Target, an anti-sigma factor antagonist from Streptomycetaceae: MTLESGGAAVGRFTVTENGSPGEQGESVLRLTGELDHDSAPTLRTAFARWDDAGATRVLVDCSGLDFCDSTGINLLLDARTRAQARGGIVALVGMTPRVARVFEITGAATLFPRYASLAEARTAAAD

Starting minibinder, 64 residues: SFMIKVQQYFQAKRNIKAAKKLLKYMEKNKNKYSPEDIRDHKEDIKEAKALLKGMGENLIAEAQ

In silico complex, binder last:
């Protein structure tokens, strides 16, 4: 009998970055998995890249985000502060009902523009 | 900034207190709420309390 240690990482978290620094200063960060102490560095690094590029609209697509703890909340608040310092925003897009309820109970969502989809976020910017 | 995180902590604390009051009301009025609604609300409070605890720990660490 052979025991297999799985190759899959427990709590796998990914950030997919879309957009370019020169396209109206917009970046889209698509999150998949759980945002917590172990995965926060991955997202922090992505924010740093778009901070360095001068992005003024950072859209965080949460449609694949299953969990967010206090480290994740702090990361988002820090990103908001840095964006505001350069005249920009961090917006939350497509939060699942479960994550949205937790954000609402803790009050975290009240500090961010929120949209149901990327299309809605982009329409709001055109106005 | 540290000030925003402090404000967020106390806002979360107030919201959790209100959620616990609602839970007490739901439990006294089970004819108005499904068992699933009550269970979900309890789990939301449990998760929110864990978030609040972590937020407090982070504030203490950052203040040092």
């Amino acid at each position: 009998m052979t025991l297999e240690s799985g190759g899959a990482a427990v709590g796998r978290f990914t950030v997919t970055e879309n957009g370019s620094p020169g396209e109206q200063g917009e970046s889209v960060l698509r999150l998949t998995g759980e945002l917590d102490h172990d995965s926060a560095p991955t997202l922090r690094t992505a924010f740093a890249r778009w901070d360095d590029a001068g992005a003024t609209r950072v859209l965080v697509d949460c449609s694949g985000l299953d969990f967010c703890d206090s480290t994740g909340i702090n990361l988002l608040l820090d990103a908001r502060t840095r964006a505001q310092a350069r005249g920009g925003i961090v917006a939350l897009v497509g939060m699942t009902p479960r994550v949205a309820r937790v954000f609402e109970i803790t009050g975290a969502a009240t500090l961010f523009p929120r949209y149901a989809s990327l299309a809605e976020a982009r329409t709001a910017a055109a106005d | 900034s540290f000030m925003i995180k402090v404000q967020q902590y106390f806002q979360a604390k107030r919201n959790i207190k209100a959620a616990k009051k609602l839970l007490k009301y739901m439990e006294k009025n089970k004819n108005k709420y499904s068992p699933e609604d009550i269970r979900d609300h309890k789990e939301d409070i449990k998760e929110a309390k864990a978030l609040l605890k972590g937020m407090g720990e982070n504030l203490i660490a950052e203040a040092q």

The target site is mostly helical, with nonpolar side chains (L77, V102, I105, L111) among polar ones (S70, N74, T106) and charged ones (D69, D78, R98, R101). Residues numbered above 64 are always the target's, and every edit is to the binder. All structures and binding outcomes here are computed, not measured.

In the starting design, binder S1 hydrogen-bonds to T81 through its backbone. On helix 1, K5 rests on N74 and pairs with D78, while N15 lies against I105 and hydrogen-bonds to its backbone. On helix 2, D44 and E47 form salt bridges with R101 and R98, A48 meets I105, and L51 sits against D69, S70, V102 and T106. Each mutant is built on and compared with the best design so far, called the reference.

In our computational screen, Q8->Y/N15->V/D44->R is predicted to weaken binding greatly. No reliable pose emerges. Valine cannot supply the N15 hydrogen bond, and arginine puts a positive charge where aspartate paired with R101, so either may contribute.

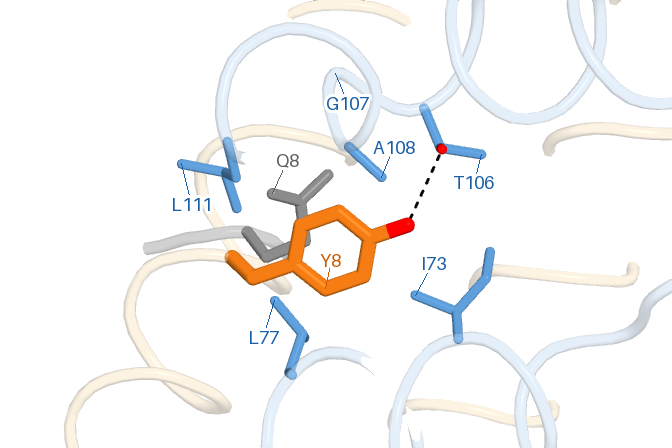
Q8->Y near target L77, T106 and L111, with the old side chain gray, the new one orange and target residues blue. Only one of the repeated predictions is pictured each time, with dashes for its possible hydrogen bonds; only those that persist from model to model count as bonds in the text.

Note on I4->L/K5->Y/D44->E: it seems to hurt predicted binding badly. The model cannot place this mutant with confidence. The edits at 4 and 44 are conservative, which casts suspicion on tyrosine, since it cannot form the K5 salt bridge to D78.

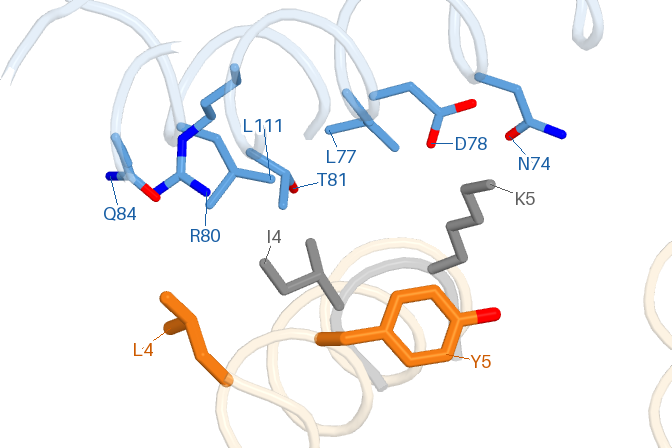
K5->Y and I4->L, overlaid on the reference pose, near target N74, L77, D78 and T81.

Predicted binding by the Q11->T/D44->Q mutant far surpasses that of the reference. Q11 only grazed T106 and G107, whereas the shorter, branched threonine packs against T106. Q44 still lies on R101 without the salt bridge, suggesting that this charge pair is dispensable. Neither edit is tested alone, and both enter the new reference.

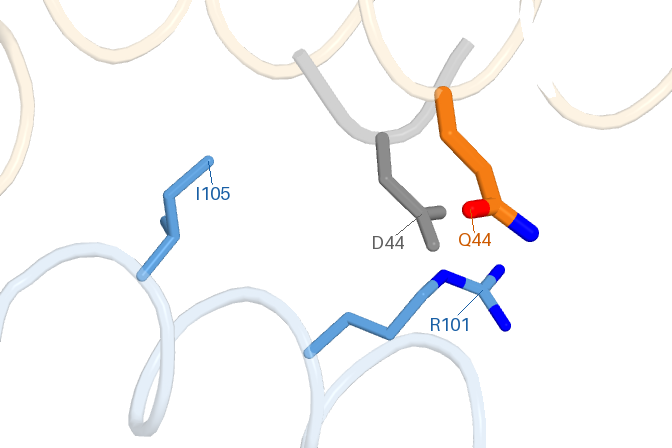
D44->Q beside target R101 and I105.

The screen predicts much weaker binding for L51->H/N58->S. No dependable pose is found. Polar histidine probably fits poorly where leucine lay against V102 and T106, and serine may be too short to keep the hydrogen bond from N58 to S70.

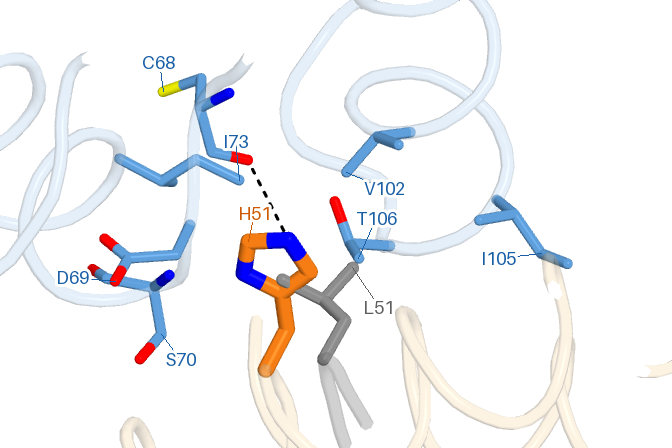
L51->H among target D69, S70, V102 and T106.

E47->D/G54->Y seems, in the model, to hurt binding severely. Its placement is uncertain. In the reference, the G54 backbone hydrogen-bonds to S70, a close approach that a ring could obstruct, and the shorter acid at 47 may struggle to reach R98.

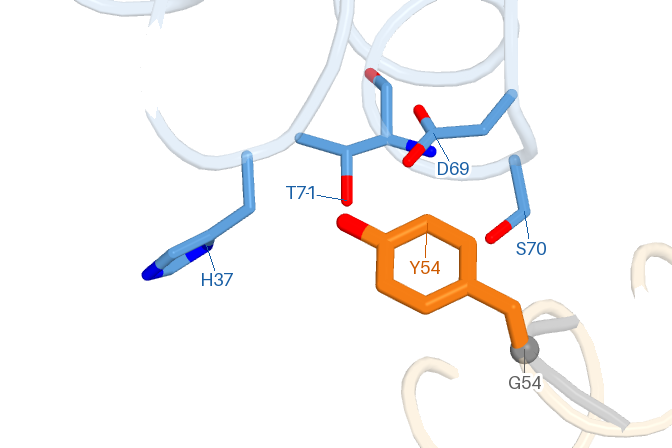
G54->Y, overlaid on the reference pose, near target D69, S70 and T71.

Computed binding by S1->G/K5->R/M55->V falls far behind the reference. No convincing complex forms. S1 hardly engaged T81, so likelier causes are arginine's different shape at N74 and D78, or valine's shorter reach where M55 covered S70 and T106.

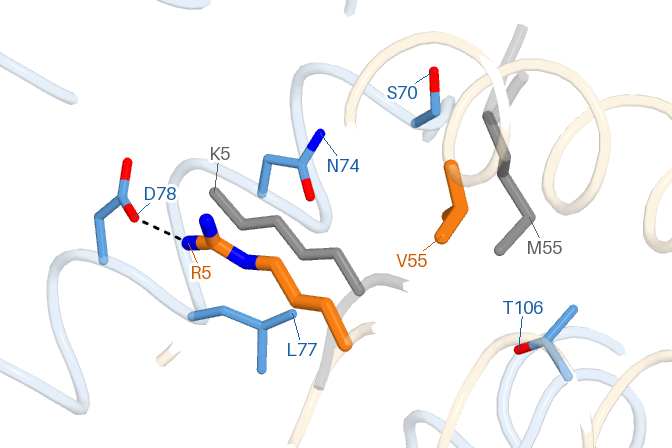
K5->R and M55->V with target S70, N74, D78 and T106.

In the screen, N15->V/I16->M/M55->L is predicted to weaken binding sharply. The pose is unresolved. Valine again removes the side-chain amide that bonds to the I105 backbone, though replacing flexible M55 with a branched residue could matter too.

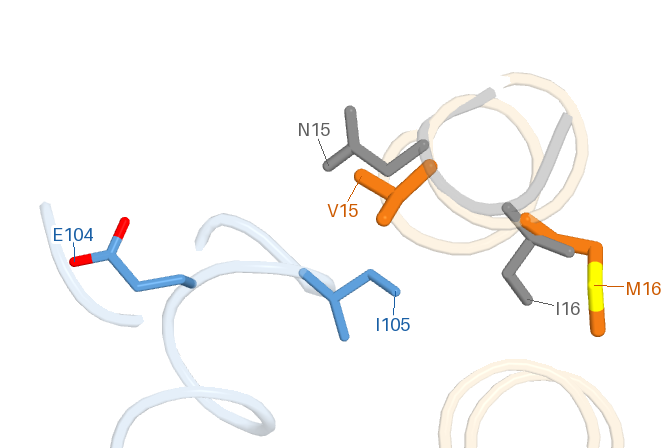
N15->V and I16->M, overlaid on the reference pose, beside target E104 and I105.

Note on A12->L/L51->K: modelled binding appears to suffer heavily. There is no trustworthy pose to inspect. Leucine may crowd the spot where little A12 meets T106, and lysine would bring a charge into the largely uncharged patch under L51.

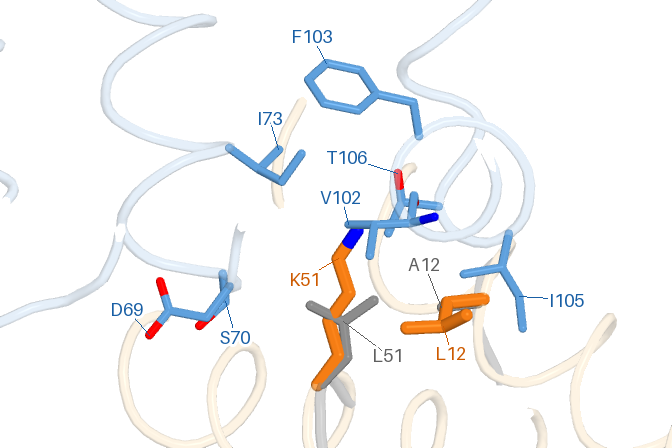
L51->K and A12->L, overlaid on the reference pose, near target S70, V102 and T106.

Expected binding by Q8->L/I45->V/N58->D exceeds that of the reference. Q8 lay on T106 and A108, while leucine reaches L77, G107, A108 and L111, plausibly a better match for that nonpolar surface. D58 keeps the S70 hydrogen bond and adds one to N74, and binder I16 now settles on I105. Position 45 has no stable target contact before or after. All three edits carry forward.

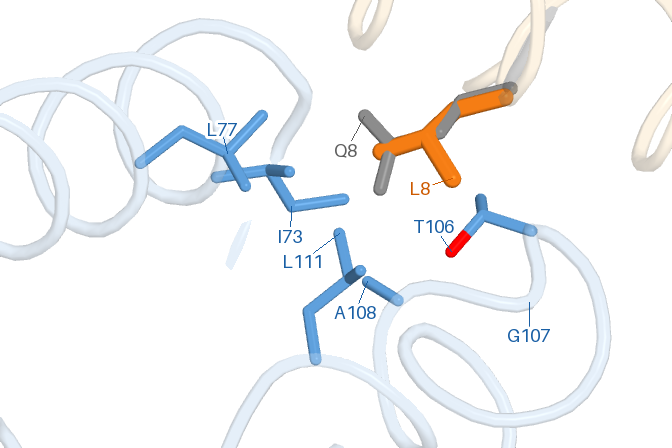
Q8->L among target L77, G107, A108 and L111.

Our screen predicts that E47->V/M55->E/D58->S weakens binding greatly. The binder shifts, with V47 against D69, S70 and V102, and binder D40 taking over the pairing with R98. Positions 55 and 58 disengage, K5 loses N74 and D78, and L8 leaves L77. The new contacts apparently cannot offset losses on both helices.

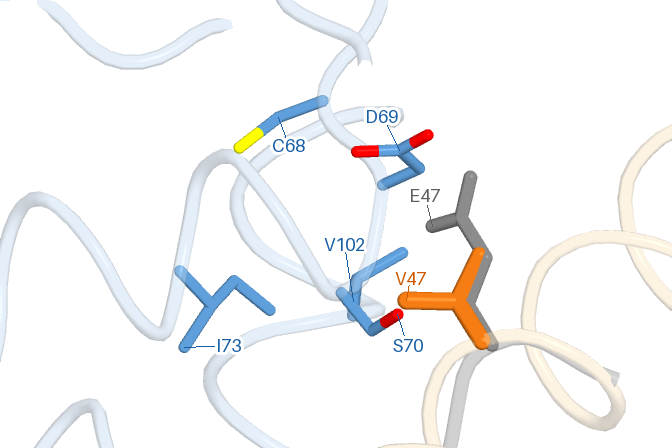
E47->V near target D69, S70 and V102, with the old binder overlaid on the new pose.

T11->R/N15->F seems to hurt predicted binding. Arginine only skims the surface where threonine packed on T106. Phenylalanine still touches I105 but cannot hydrogen-bond to its backbone. Although L51 gains I105, I16 loses it and the E47 salt bridge opens, so larger side chains here may unsettle the fit.

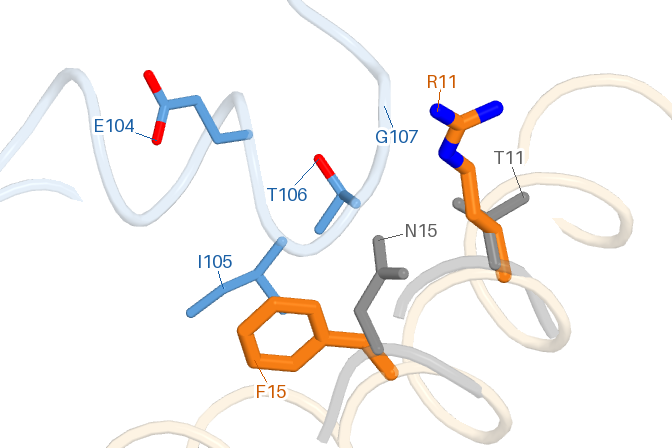
T11->R and N15->F beside target I105, T106 and G107.

Modelled binding by A12->E/E47->Q trails the reference by a wide margin. No pose is credible. Glutamate would add bulk and charge against T106, while glutamine gives up the charge that pairs with R98; either could be responsible.

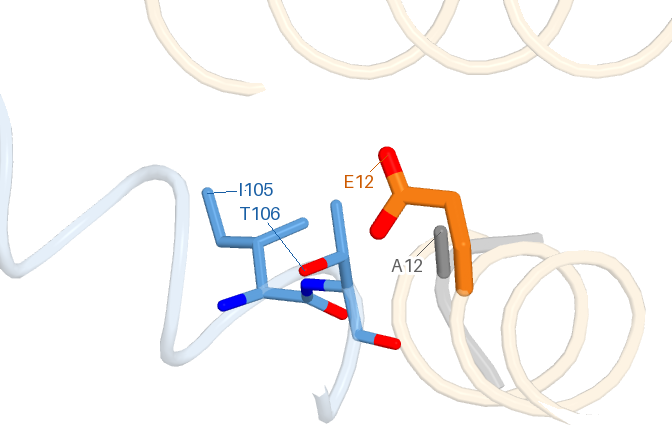
A12->E next to target I105 and T106.

In the screen, K5->L/Q44->D/G54->Q is predicted to weaken binding. Q54 hydrogen-bonds to D69, S70 and T71, and D44 stays on R101. However, L5 retains only N74, giving up L77 and the D78 salt bridge. Binder I4 picks up L77, but L8 loses L77 and L111, and M55 leaves S70. The added hydrogen bonds seem not to repay these losses.

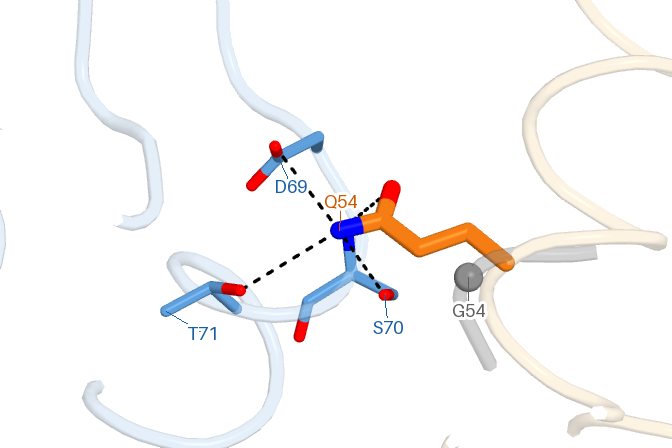
G54->Q with target D69, S70 and T71.

Note on L8->S/A12->M/E47->D: computed binding looks much poorer. Serine scarcely reaches L77 and L111, and aspartate loses the R98 salt bridge. M12 stays on T106, but T11 comes off it and N15 switches from I105 to T106. Uncovering the nonpolar patch and rearranging helix 1 contacts are both plausible costs.

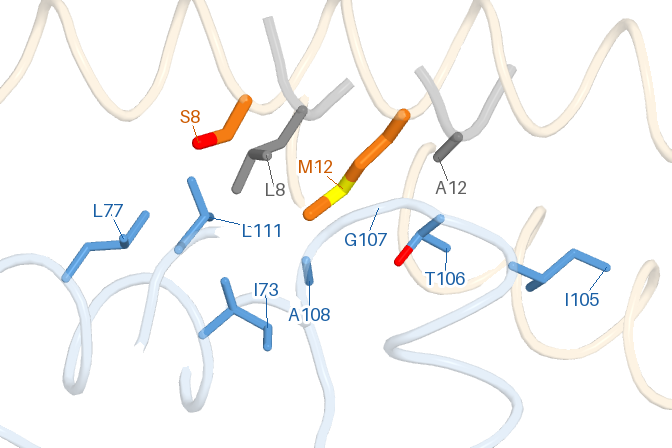
L8->S and A12->M near target L77, T106 and L111.

Predicted binding by N15->I/Q44->M falls short of the reference. I15, M44 and A12 all lie against I105, though I16 no longer does and the hydrogen bond to its backbone is gone. Nonpolar contact appears to be an inadequate substitute for that bond.

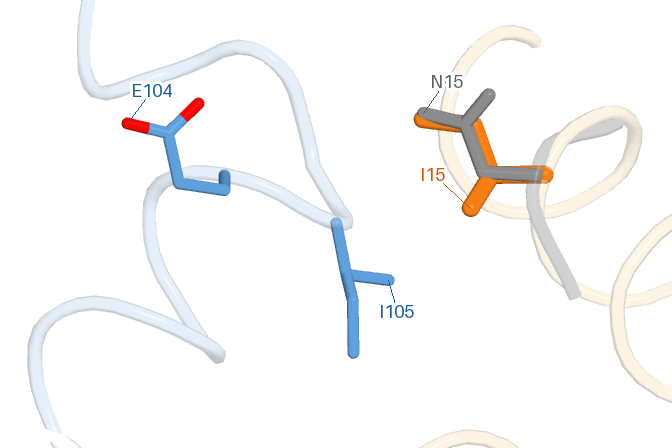
N15->I beside target E104 and I105.

The screen predicts a large loss of binding for L8->F/A12->D/D58->Y. The complex cannot be modelled reliably. Aspartate places a charge against T106, and the rings may be too large for the spaces that L8 and D58 occupied, but these effects cannot be separated.

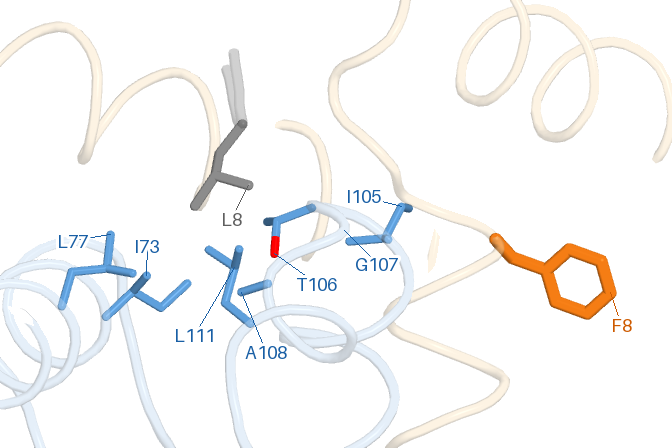
L8->F, overlaid on the reference pose, among target L77, A108 and L111.

T11->G/L51->I appears to hurt binding in the model. Glycine has no side chain to rest on T106. Isoleucine keeps D69 and V102 but loses S70 and T106, which suggests that shape matters at 51 as well as hydrophobicity.

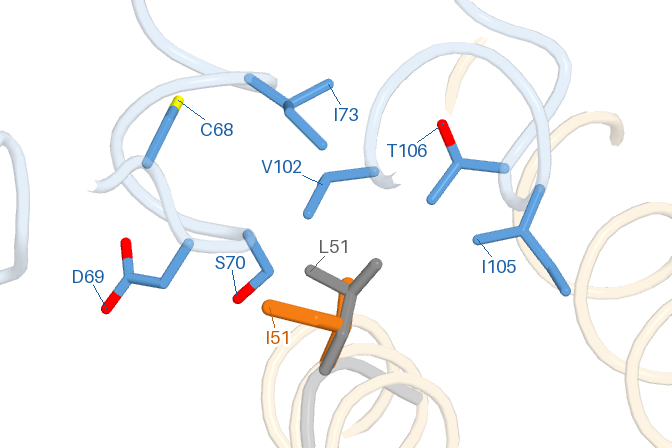
L51->I among target D69, S70, V102 and T106.

Computed binding by Q44->D/V45->I/D58->Q lags behind the reference. D44 regains the R101 salt bridge, and position 45 remains out of steady contact. Q58 hydrogen-bonds to T71 and N74, but neither it nor the G54 backbone now bonds to S70. That loss may outweigh the restored charge pair.

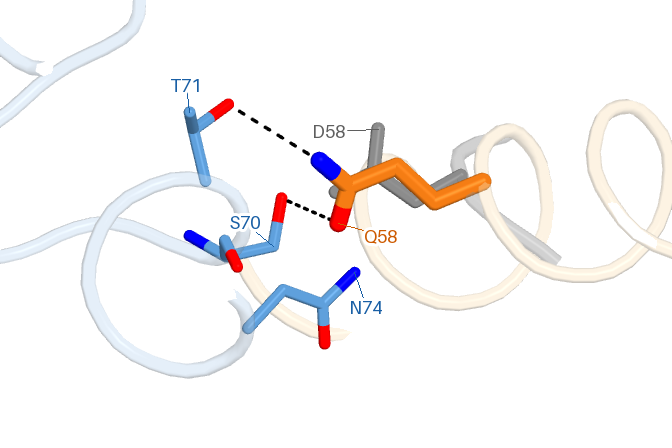
D58->Q with target S70, T71 and N74.

In our screen, D40->Q/Q44->Y/D58->N is predicted to leave binding about unchanged. Position 40 makes no lasting contact either way. Tyrosine keeps R101 and adds I105, while N58 holds S70 but drops N74. These changes may cancel or may each be small, and the reference stands.

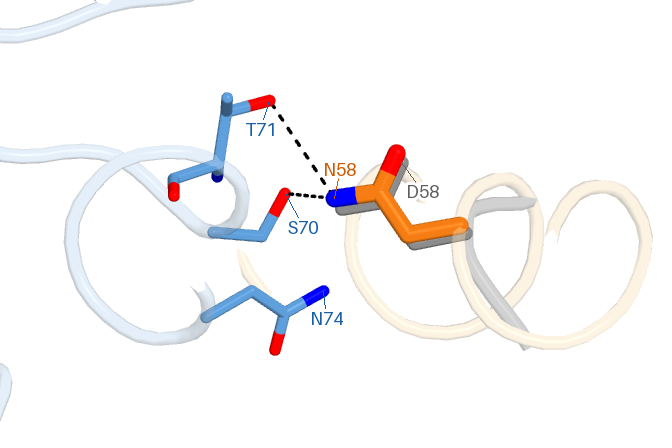
D58->N with target S70, T71 and N74.

The best design overall carries Q8->L/Q11->T/D44->Q/I45->V/N58->D. Its interface is confidently modelled, and it is predicted to bind far better than the start.

Final sequence: SFMIKVQLYFTAKRNIKAAKKLLKYMEKNKNKYSPEDIRDHKEQVKEAKALLKGMGEDLIAEAQ

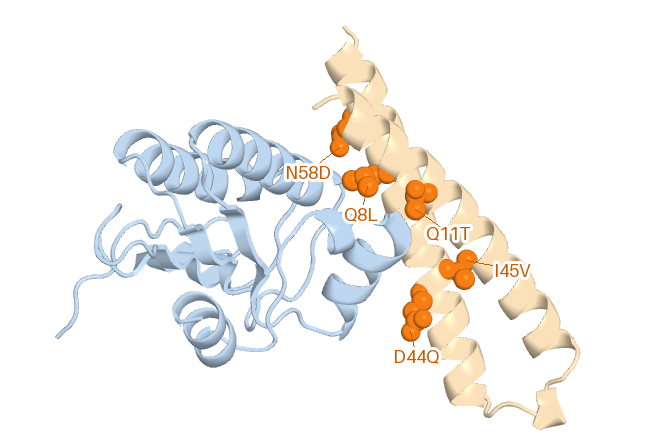
The final complex, with the target pale blue, the binder pale orange and side chains that differ from the start as orange spheres.

Because the edits come in groups, preferences at single positions are inferences. On binder helix 1, the predictions favor lysine at 5 to pair with D78, leucine at 8 to cover L77, A108 and L111, and compact residues against T106, namely threonine at 11 and alanine at 12. They also favor asparagine at 15 to bond to the I105 backbone, with I16 packing alongside.

On helix 2, they favor a neutral residue such as glutamine at 44 against R101, glutamate at 47 to reach R98, and leucine at 51 and methionine at 55 across S70 and T106. Glycine at 54 and aspartate, or perhaps asparagine, at 58 supply hydrogen bonds to S70. The predictions argue against bulk or charge at 12, polar residues at 51, nonpolar residues at 15, a shorter acid at 47, and new contacts gained at the expense of L8 packing or the bonds to S70.